# A nanobody and its variants against UPF0235 protein DCX07_04440

The starting design is a 126-residue nanobody that sets all three CDRs against the UPF0235 protein DCX07_04440 from Planctomycetota. Nothing here is measured: the structures are models, and every statement about binding rests on how a predicted interface is rated.

Target sequence: MRQQAGGVVVAVKAVPGASRDRVVGVLGDCLKIATSTAAEKGKANRALAAALADVLGVSPKSVELVSGPTSPRKEFLVTGLSADEARRRLTEA

Starting design: EVQLLESGGGLVQPGGSLRLSCAASGFTVGYMYMSWVRQAPGKGPEWVSGIKRYKDDTYYADSVQGRFTISRDNSKNTLYLQMNSLRAEDTAVYYCARSNVLGPPPPDDPDDFDSRGQGTLVTVSS

Modelled complex:
């Protein structure tokens, strides 16, 4: 993941079919989340932003979608954390 | 490898107190939603209490609200359960558990946890 625009860009991959949102794993700097809902793009993107905020311990307001609104692989700008701290929180969890 | 090691169980009289500990390794307890789950003899697992990632927000089953306190010490990577005003129905094996479930509501189903320890037995008897 990279420092960019006053924050860090974090990749998230959504996988379908979960009964509840849960972390499936982290590969490199990409957080994989199984989602409980599939269809509506806006709700799915908001759910993923909230999930990333939860994992990283930041406000949902600190997480903004910057790439992939219609893709299972998305990128979010996270403010309030350095790249090193974000990586530590993702990999030491 | 993730390991969770519970301790502090024992025999105690009704109205008594015990403090359970859970030493964790292979992950950072402060980065995970952590819980205590108990299993009484002949019964299924029951979620007891949870503590949120990073912050001290805590959650309790109605059956223990006001009597039990969950906490953690990040410097020791250890989770605690302070149990006061113990009752016979609190008799169970107590497990420390970690969850991969996200968002509200807090996880309260045994299937929501991806790791747990071997447990520590608490017996409340006169």
């Amino acid at each position: 993941m990279r420092q960019q625009a006053g924050g860090v860009v974090v990749a998230v991959k959504a996988v379908p079919g979960a009964s509840r949102d849960r972390v499936v794993g982290v590969l490199g700097d990409c957080l994989k989340i199984a989602t409980s809902t599939a269809a509506e793009k806006g709700k799915a993107n908001r759910a993923l932003a909230a999930a990333l905020a939860d994992v990283l311990g930041v406000s949902p307001k600190s997480v903004e979608l910057v790439s992939g609104p219609t893709s299972p692989r998305k990128e979010f700008l996270v403010t309030g954390l350095s790249a090193d701290e974000a990586r530590r929180r993702l990999t030491e969890a | 490898e993730v390991q969770l090691l519970e301790s502090g169980g024992g025999l105690v009289q009704p109205g008594g107190s015990l403090r359970l500990s859970c030493a964790a390794s292979g992950f950072t307890v402060g980065y995970m939603y952590m819980s205590w789950v108990r299993q009484a003899p002949g019964k299924g697992p029951e979620w007891v209490s949870g503590i949120k990632r990073y912050k001290d927000d805590t959650y309790y089953a109605d059956s223990v609200q006001g009597r039990f306190t969950i906490s953690r010490d990040n410097s020791k990577n250890t989770l605690y359960l302070q149990m006061n005003s113990l009752r016979a129905e609190d008799t169970a094996v107590y497990y420390c558990a970690r969850s991969n479930v996200l968002g509200p509501p807090p996880p309260d189903d045994p299937d929501d946890f991806d790791s747990r320890g071997q447990g520590t037995l608490v017996t409340v008897s006169s």

Numbering runs sequentially along each chain, with no antibody scheme. In CDR1, T28, Y31 and M32 sit against the end of the target's last helix, from R88 to the terminal A93. In CDR2, R53 forms a salt bridge with target D54, while Y54 lies against target V55, L56, G57 and R89. CDR3 runs alongside target R20 to V23, pairing backbone to backbone through N100 and L102, and its D112 forms salt bridges with target R20 and R22. Each mutant is made from the best design so far, the incumbent, and compared with it.

## 1. L102M and P105E

L102M with P105E ranks far worse than the start. The leucine packed between the target's D21–V23 stretch, I33, A51 and V55, and the proline's backbone hydrogen-bonded to target R20. The mutant has no reliable pose. Two more flexible residues may loosen CDR3, but their effects cannot be separated.

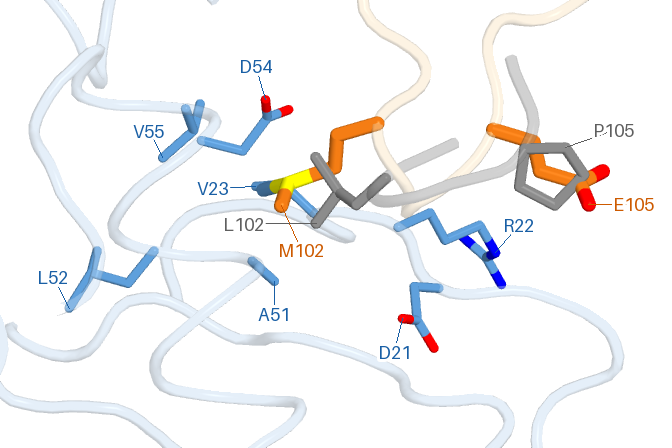
L102M and P105E near target D21–V23, A51 and V55, with old side chains gray, new ones orange and target residues blue. Throughout, dashed lines are the polar contacts of just the one model drawn; a bond that most other predictions lack is treated as absent in the text.

## 2. T28N

T28N is a predicted gain and becomes the incumbent. Asparagine keeps the backbone-to-backbone hydrogen bond that threonine made with target E92, and over in CDR3, L102 adds packing on target D54. Neither side chain at 28 makes a contact of its own, so the local contacts do not explain the gain.

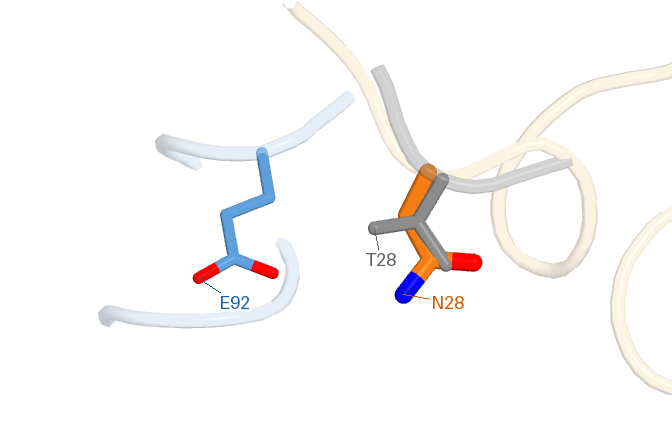
T28N beside target E92.

## 3. Y31R

With Y31R, computed binding drops sharply. The tyrosine lay across target R88, R89, E92 and A93, whereas the arginine mutant cannot be placed with confidence. Trading a broad ring for a positive charge beside two target arginines is a plausible cause.

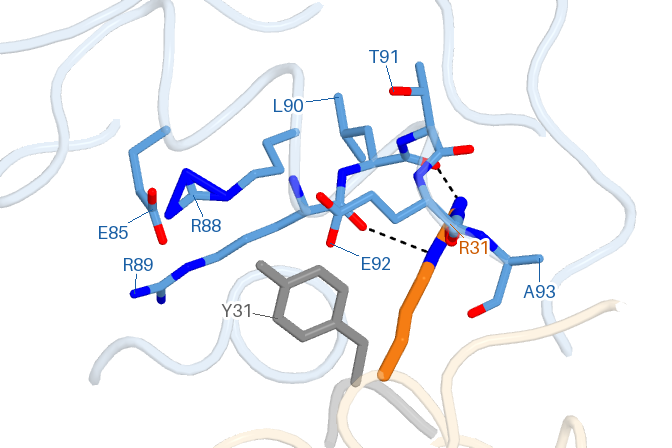
Y31R with target E85 and R88 through A93.

## 4. N28L

N28L brings a large predicted loss. Asparagine held target E92 through the backbone, and with leucine the model settles on no convincing complex. Leucine has the same backbone groups to offer, so that contact does not account for the result.

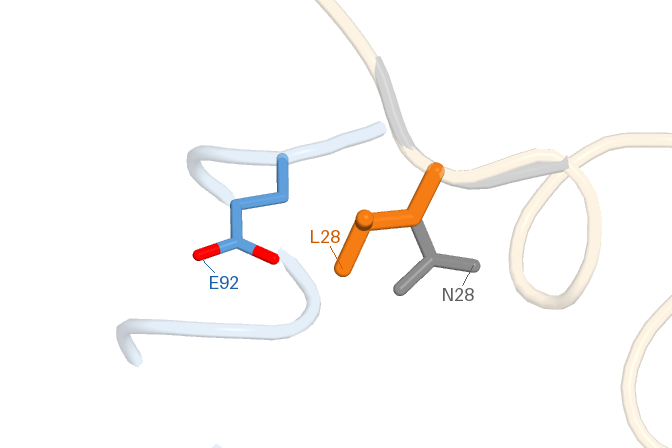
N28L laid onto the incumbent's pose, beside target E92.

## 5. V101N

The V101N mutant ranks far worse. Valine packed on both R20 and R22 of the target, while asparagine reaches only R20. Its neighbours slip too: binder N100 loses its hydrogen bond and packing with target R22, and binder L102 leaves target I33. The branched, nonpolar valine probably supports the arginine stems and keeps this stretch of CDR3 extended.

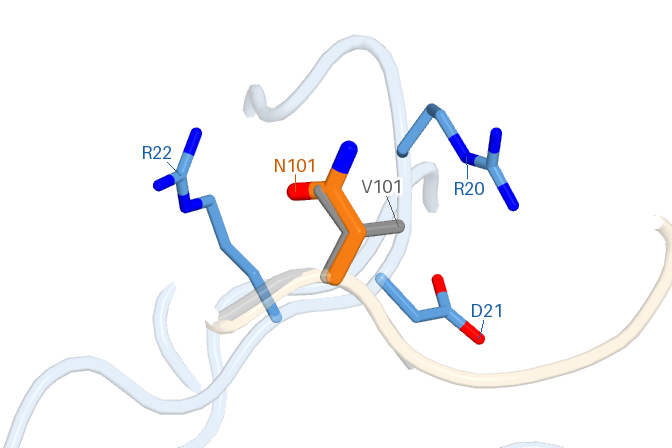
V101N against target R20, D21 and R22.

## 6. L102V

Computed binding goes up with L102V, which joins N28 in the incumbent. Valine keeps the backbone hydrogen bond to target D21 and packs on D21 and A51, but gives up leucine's contacts with target R22, V23, I33, D54 and V55. Binder P105 now packs on target R20. Perhaps the shorter side chain lets the loop settle more comfortably even though it touches less.

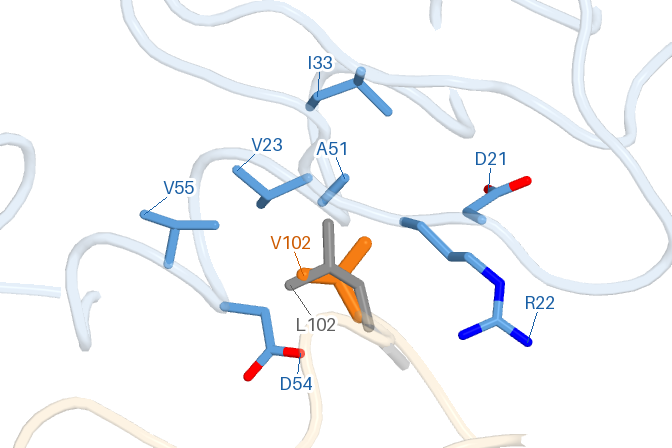
L102V among target D21–V23, I33, A51, D54 and V55.

## 7. R98L and D112T

Together, R98L and D112T give a large predicted loss. Binder R98 only grazed target A93, whereas D112 formed salt bridges with target R20 and R22. No dependable pose emerges for the mutant. Removing the acid beside those arginines is the natural suspect, although R98 could matter for loop shape and neither change is isolated.

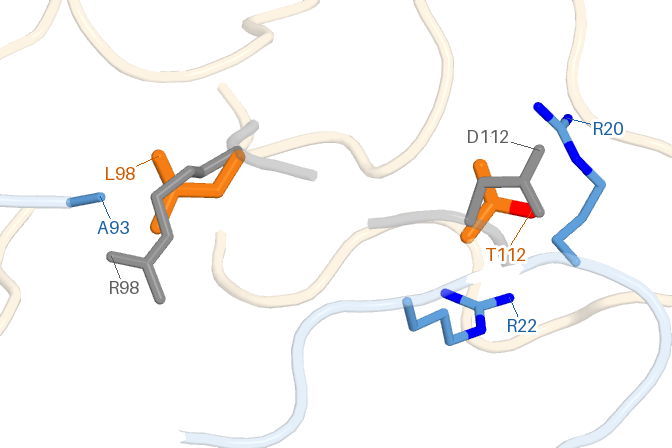
R98L and D112T overlaid on the incumbent's pose, with target R20, R22 and A93.

## 8. Y31R

Y31R, now made alongside V102, ranks worse. This time there is a pose to read: arginine packs on target E92 and forms a salt bridge with it, but drops tyrosine's contacts with target R89 and A93. Binder N28 also loses its backbone bond to E92. The new ion pair apparently cannot replace the ring's wider coverage.

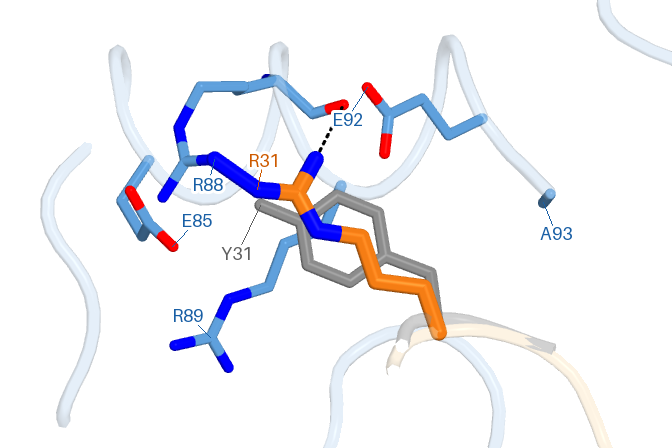
Y31R facing target E85, R88, R89, E92 and A93.

## 9. M32Y

M32Y sends computed binding far down. Methionine packed on target A93, and with tyrosine the nanobody's placement becomes uncertain. A rigid ring may fit poorly where a flexible chain could bend around the target's terminus.

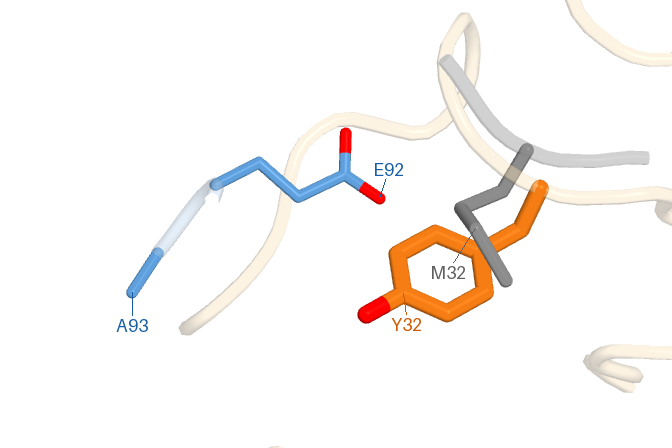
M32Y next to target E92 and A93.

## 10. N28H and G103Y

Combining N28H with G103Y ranks far worse. Both old residues worked through their backbones, N28 bonding to target E92 and G103 to target R20 and D54. The mutant yields no trustworthy complex. A ring in place of glycine could crowd that close approach, though the histidine may also contribute.

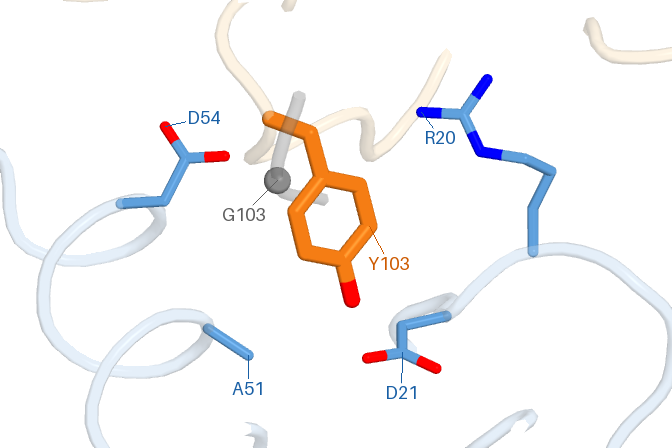
G103Y laid onto the incumbent's pose, among target R20, D21, A51 and D54.

## 11. G103R

G103R alone is a predicted loss. Arginine adds a salt bridge to target D21 and packs on target A47, A50 and A51. The backbone bond to target D54 survives, but the one to R20 goes. Glycine's small size or backbone freedom seems to be worth more here than the added contacts.

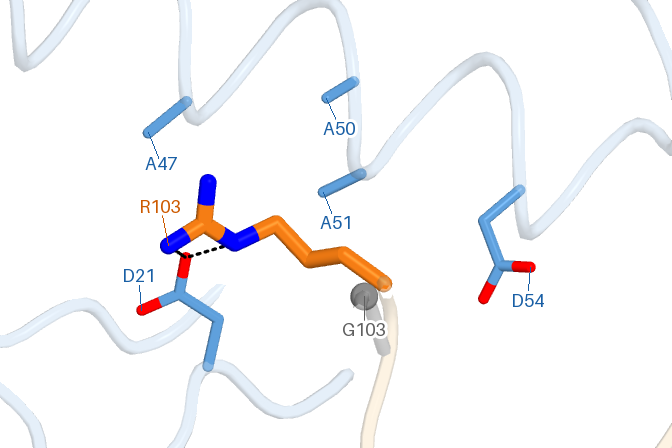
G103R with target D21, A47, A50, A51 and D54.

## 12. R53A and P107N

Computed binding falls steeply with R53A and P107N. Binder R53 packed on target D54 and paired with its charge, while P107 only brushed target R20. The mutant cannot be positioned reliably. Losing the salt bridge is a likely cost, but replacing the proline may also unsettle CDR3.

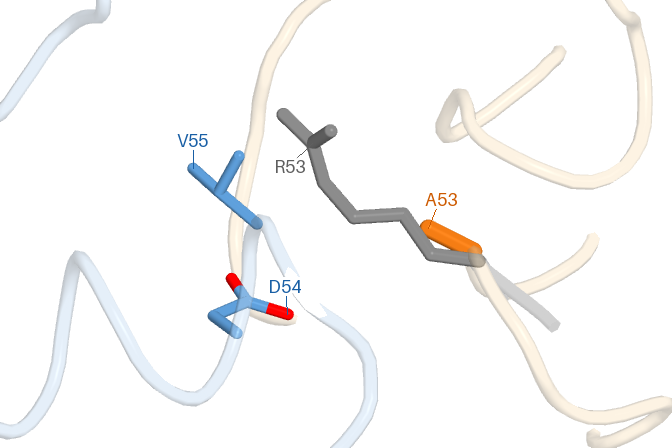
R53A superposed on the incumbent's pose, near target D54 and V55.

## 13. Y31V

Y31V ranks worse than the incumbent. Valine still touches target E92 but misses R89 and A93. The rest of CDR1 loosens as well, with N28 losing its backbone bond to target E92 and M32 its packing on A93. As with arginine, the suggestion is that the loop needs tyrosine's broad face to stay seated.

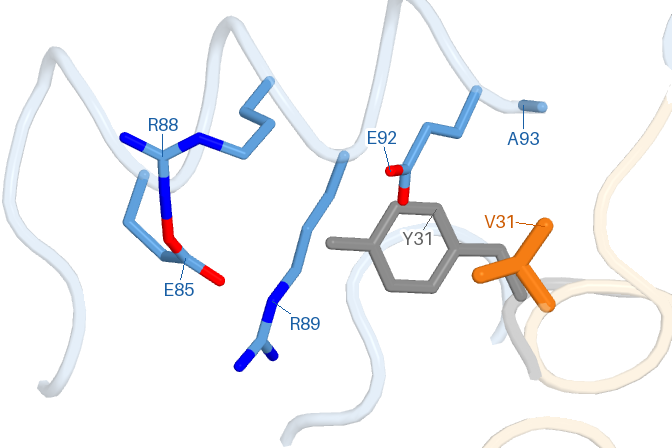
Y31V opposite target E85, R88, R89, E92 and A93.

## 14. P107L

P107L lowers computed binding. Proline and leucine alike hardly reach target R20, yet binder G103 and P105 both lose their backbone bonds to it, and P105 its packing. New packing of binder R53 on target V55 does not make up for this. The proline probably acts indirectly, shaping the loop that meets R20.

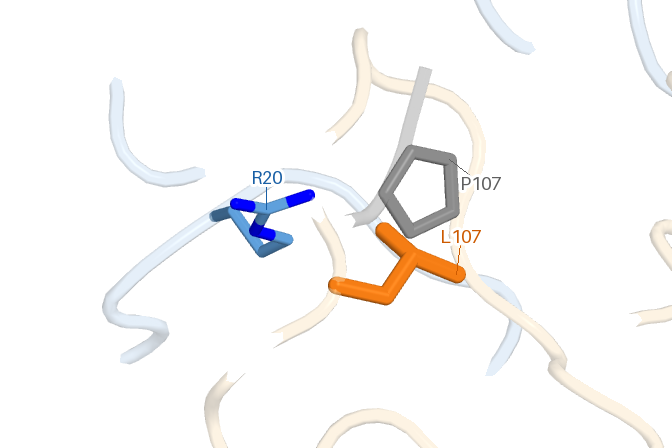
P107L near target R20.

## 15. Y54F and N100I

The pair Y54F and N100I produces a large predicted loss. Phenylalanine stays on target L56, G57 and R89 but loses the hydrogen bond and packing with V55. Isoleucine keeps the backbone pairing with target V23 and packing on R22, but lacks asparagine's side-chain hydrogen bonds to both.

Elsewhere, target R22 gains packing from binder V102 while losing V101 and the D112 salt bridge, and binder N28 lets go of target E92. Each change removes a hydrogen-bonding group, so either or both may be responsible.

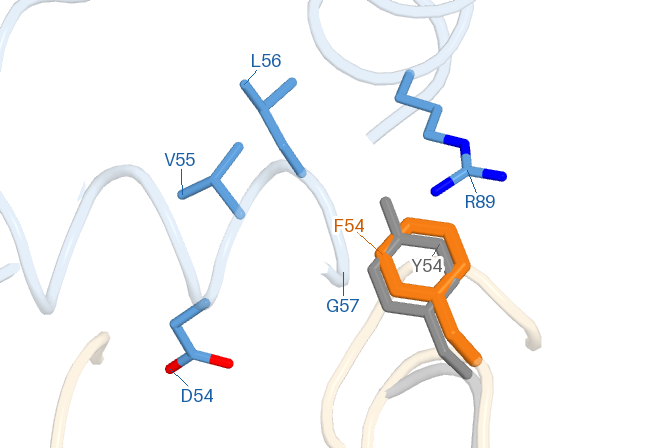
Y54F against target D54 through G57 and R89.

## 16. N28L and M32R

N28L with M32R ranks better, and both are carried into the incumbent. Leucine retains a backbone hydrogen bond to target E92 and adds packing on it. Arginine packs on target A93 as methionine did, and also hydrogen-bonds to its backbone. Binder R53 picks up target V55, and V102 picks up target R22.

A flexible, positive side chain plausibly suits the target's C-terminal end. Still, M32R is never tried alone, and N28L fared badly when the binder had M32 and L102, so leucine's value appears to depend on its context.

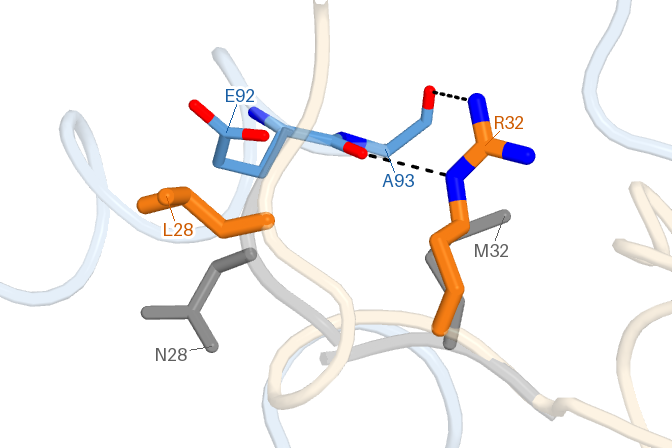
N28L and M32R beside target E92 and A93.

## 17. Y54A and G103E

With Y54A and G103E, computed binding goes far down. Tyrosine hydrogen-bonded to the backbone of target V55 and covered V55, L56, G57 and R89, while glycine's backbone bonded to target D54. The model finds no credible pose. Alanine removes the ring and glutamate would bring an acid near target D54, and either could explain the loss.

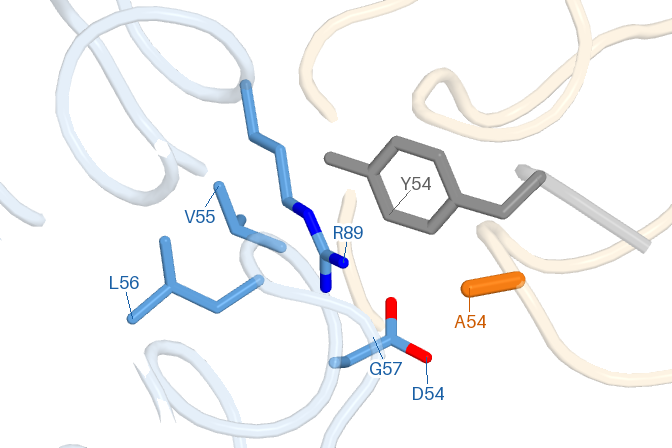
Y54A with target D54 through G57 and R89.

## The best design and what the target wants

Mutant 16 is the best overall. It differs from the start by T28L, M32R and L102V, ranks far better, and has a confidently predicted interface.

Final design: EVQLLESGGGLVQPGGSLRLSCAASGFLVGYRYMSWVRQAPGKGPEWVSGIKRYKDDTYYADSVQGRFTISRDNSKNTLYLQMNSLRAEDTAVYYCARSNVVGPPPPDDPDDFDSRGQGTLVTVSS

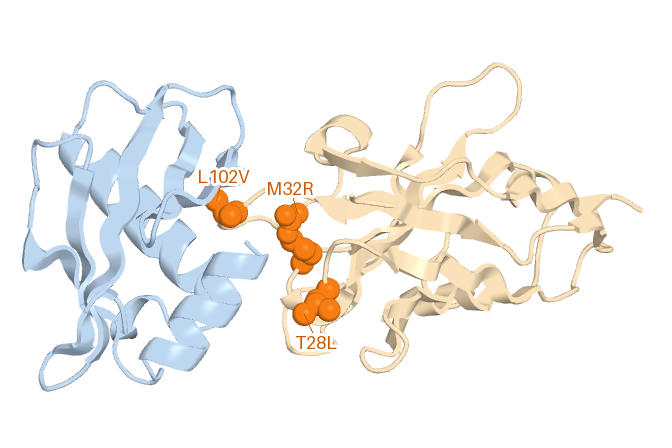
The final complex, with the target pale blue, the binder pale orange and the side chains that differ from the start as orange spheres.

At the target's C-terminal helix, the predictions favor a broad ring at binder position 31, where tyrosine covers target R88, R89 and E92 and outranks both arginine and valine. They also favor binder L28 and R32 as a pair, on target E92 and A93. Around target D54 and V55, the preferred design combines packing with polar groups: binder R53 supplies a salt bridge to D54, Y33 a hydrogen bond to the same acid, and Y54 a ring whose hydroxyl reaches the V55 backbone.

Along target R20 to V23, the predictions favor a CDR3 that fits closely through its backbone. That means a hydrogen-bonding asparagine at 100, compact valines at 101 and 102, glycine at 103 and proline at 107. Binder P105 and the acidic D112 both engage target R20 and look worth keeping, though, like R53, Y54 and N100, they are changed only in double mutants.

The changes to avoid, by these predictions, are a ring at binder position 32, a polar replacement such as asparagine at 101, bulk at 103, and loss of the polar groups that meet target R20, R22, D54 and V55. Extra contacts alone are a poor guide, since G103R adds them and ranks worse while L102V sheds them and ranks better.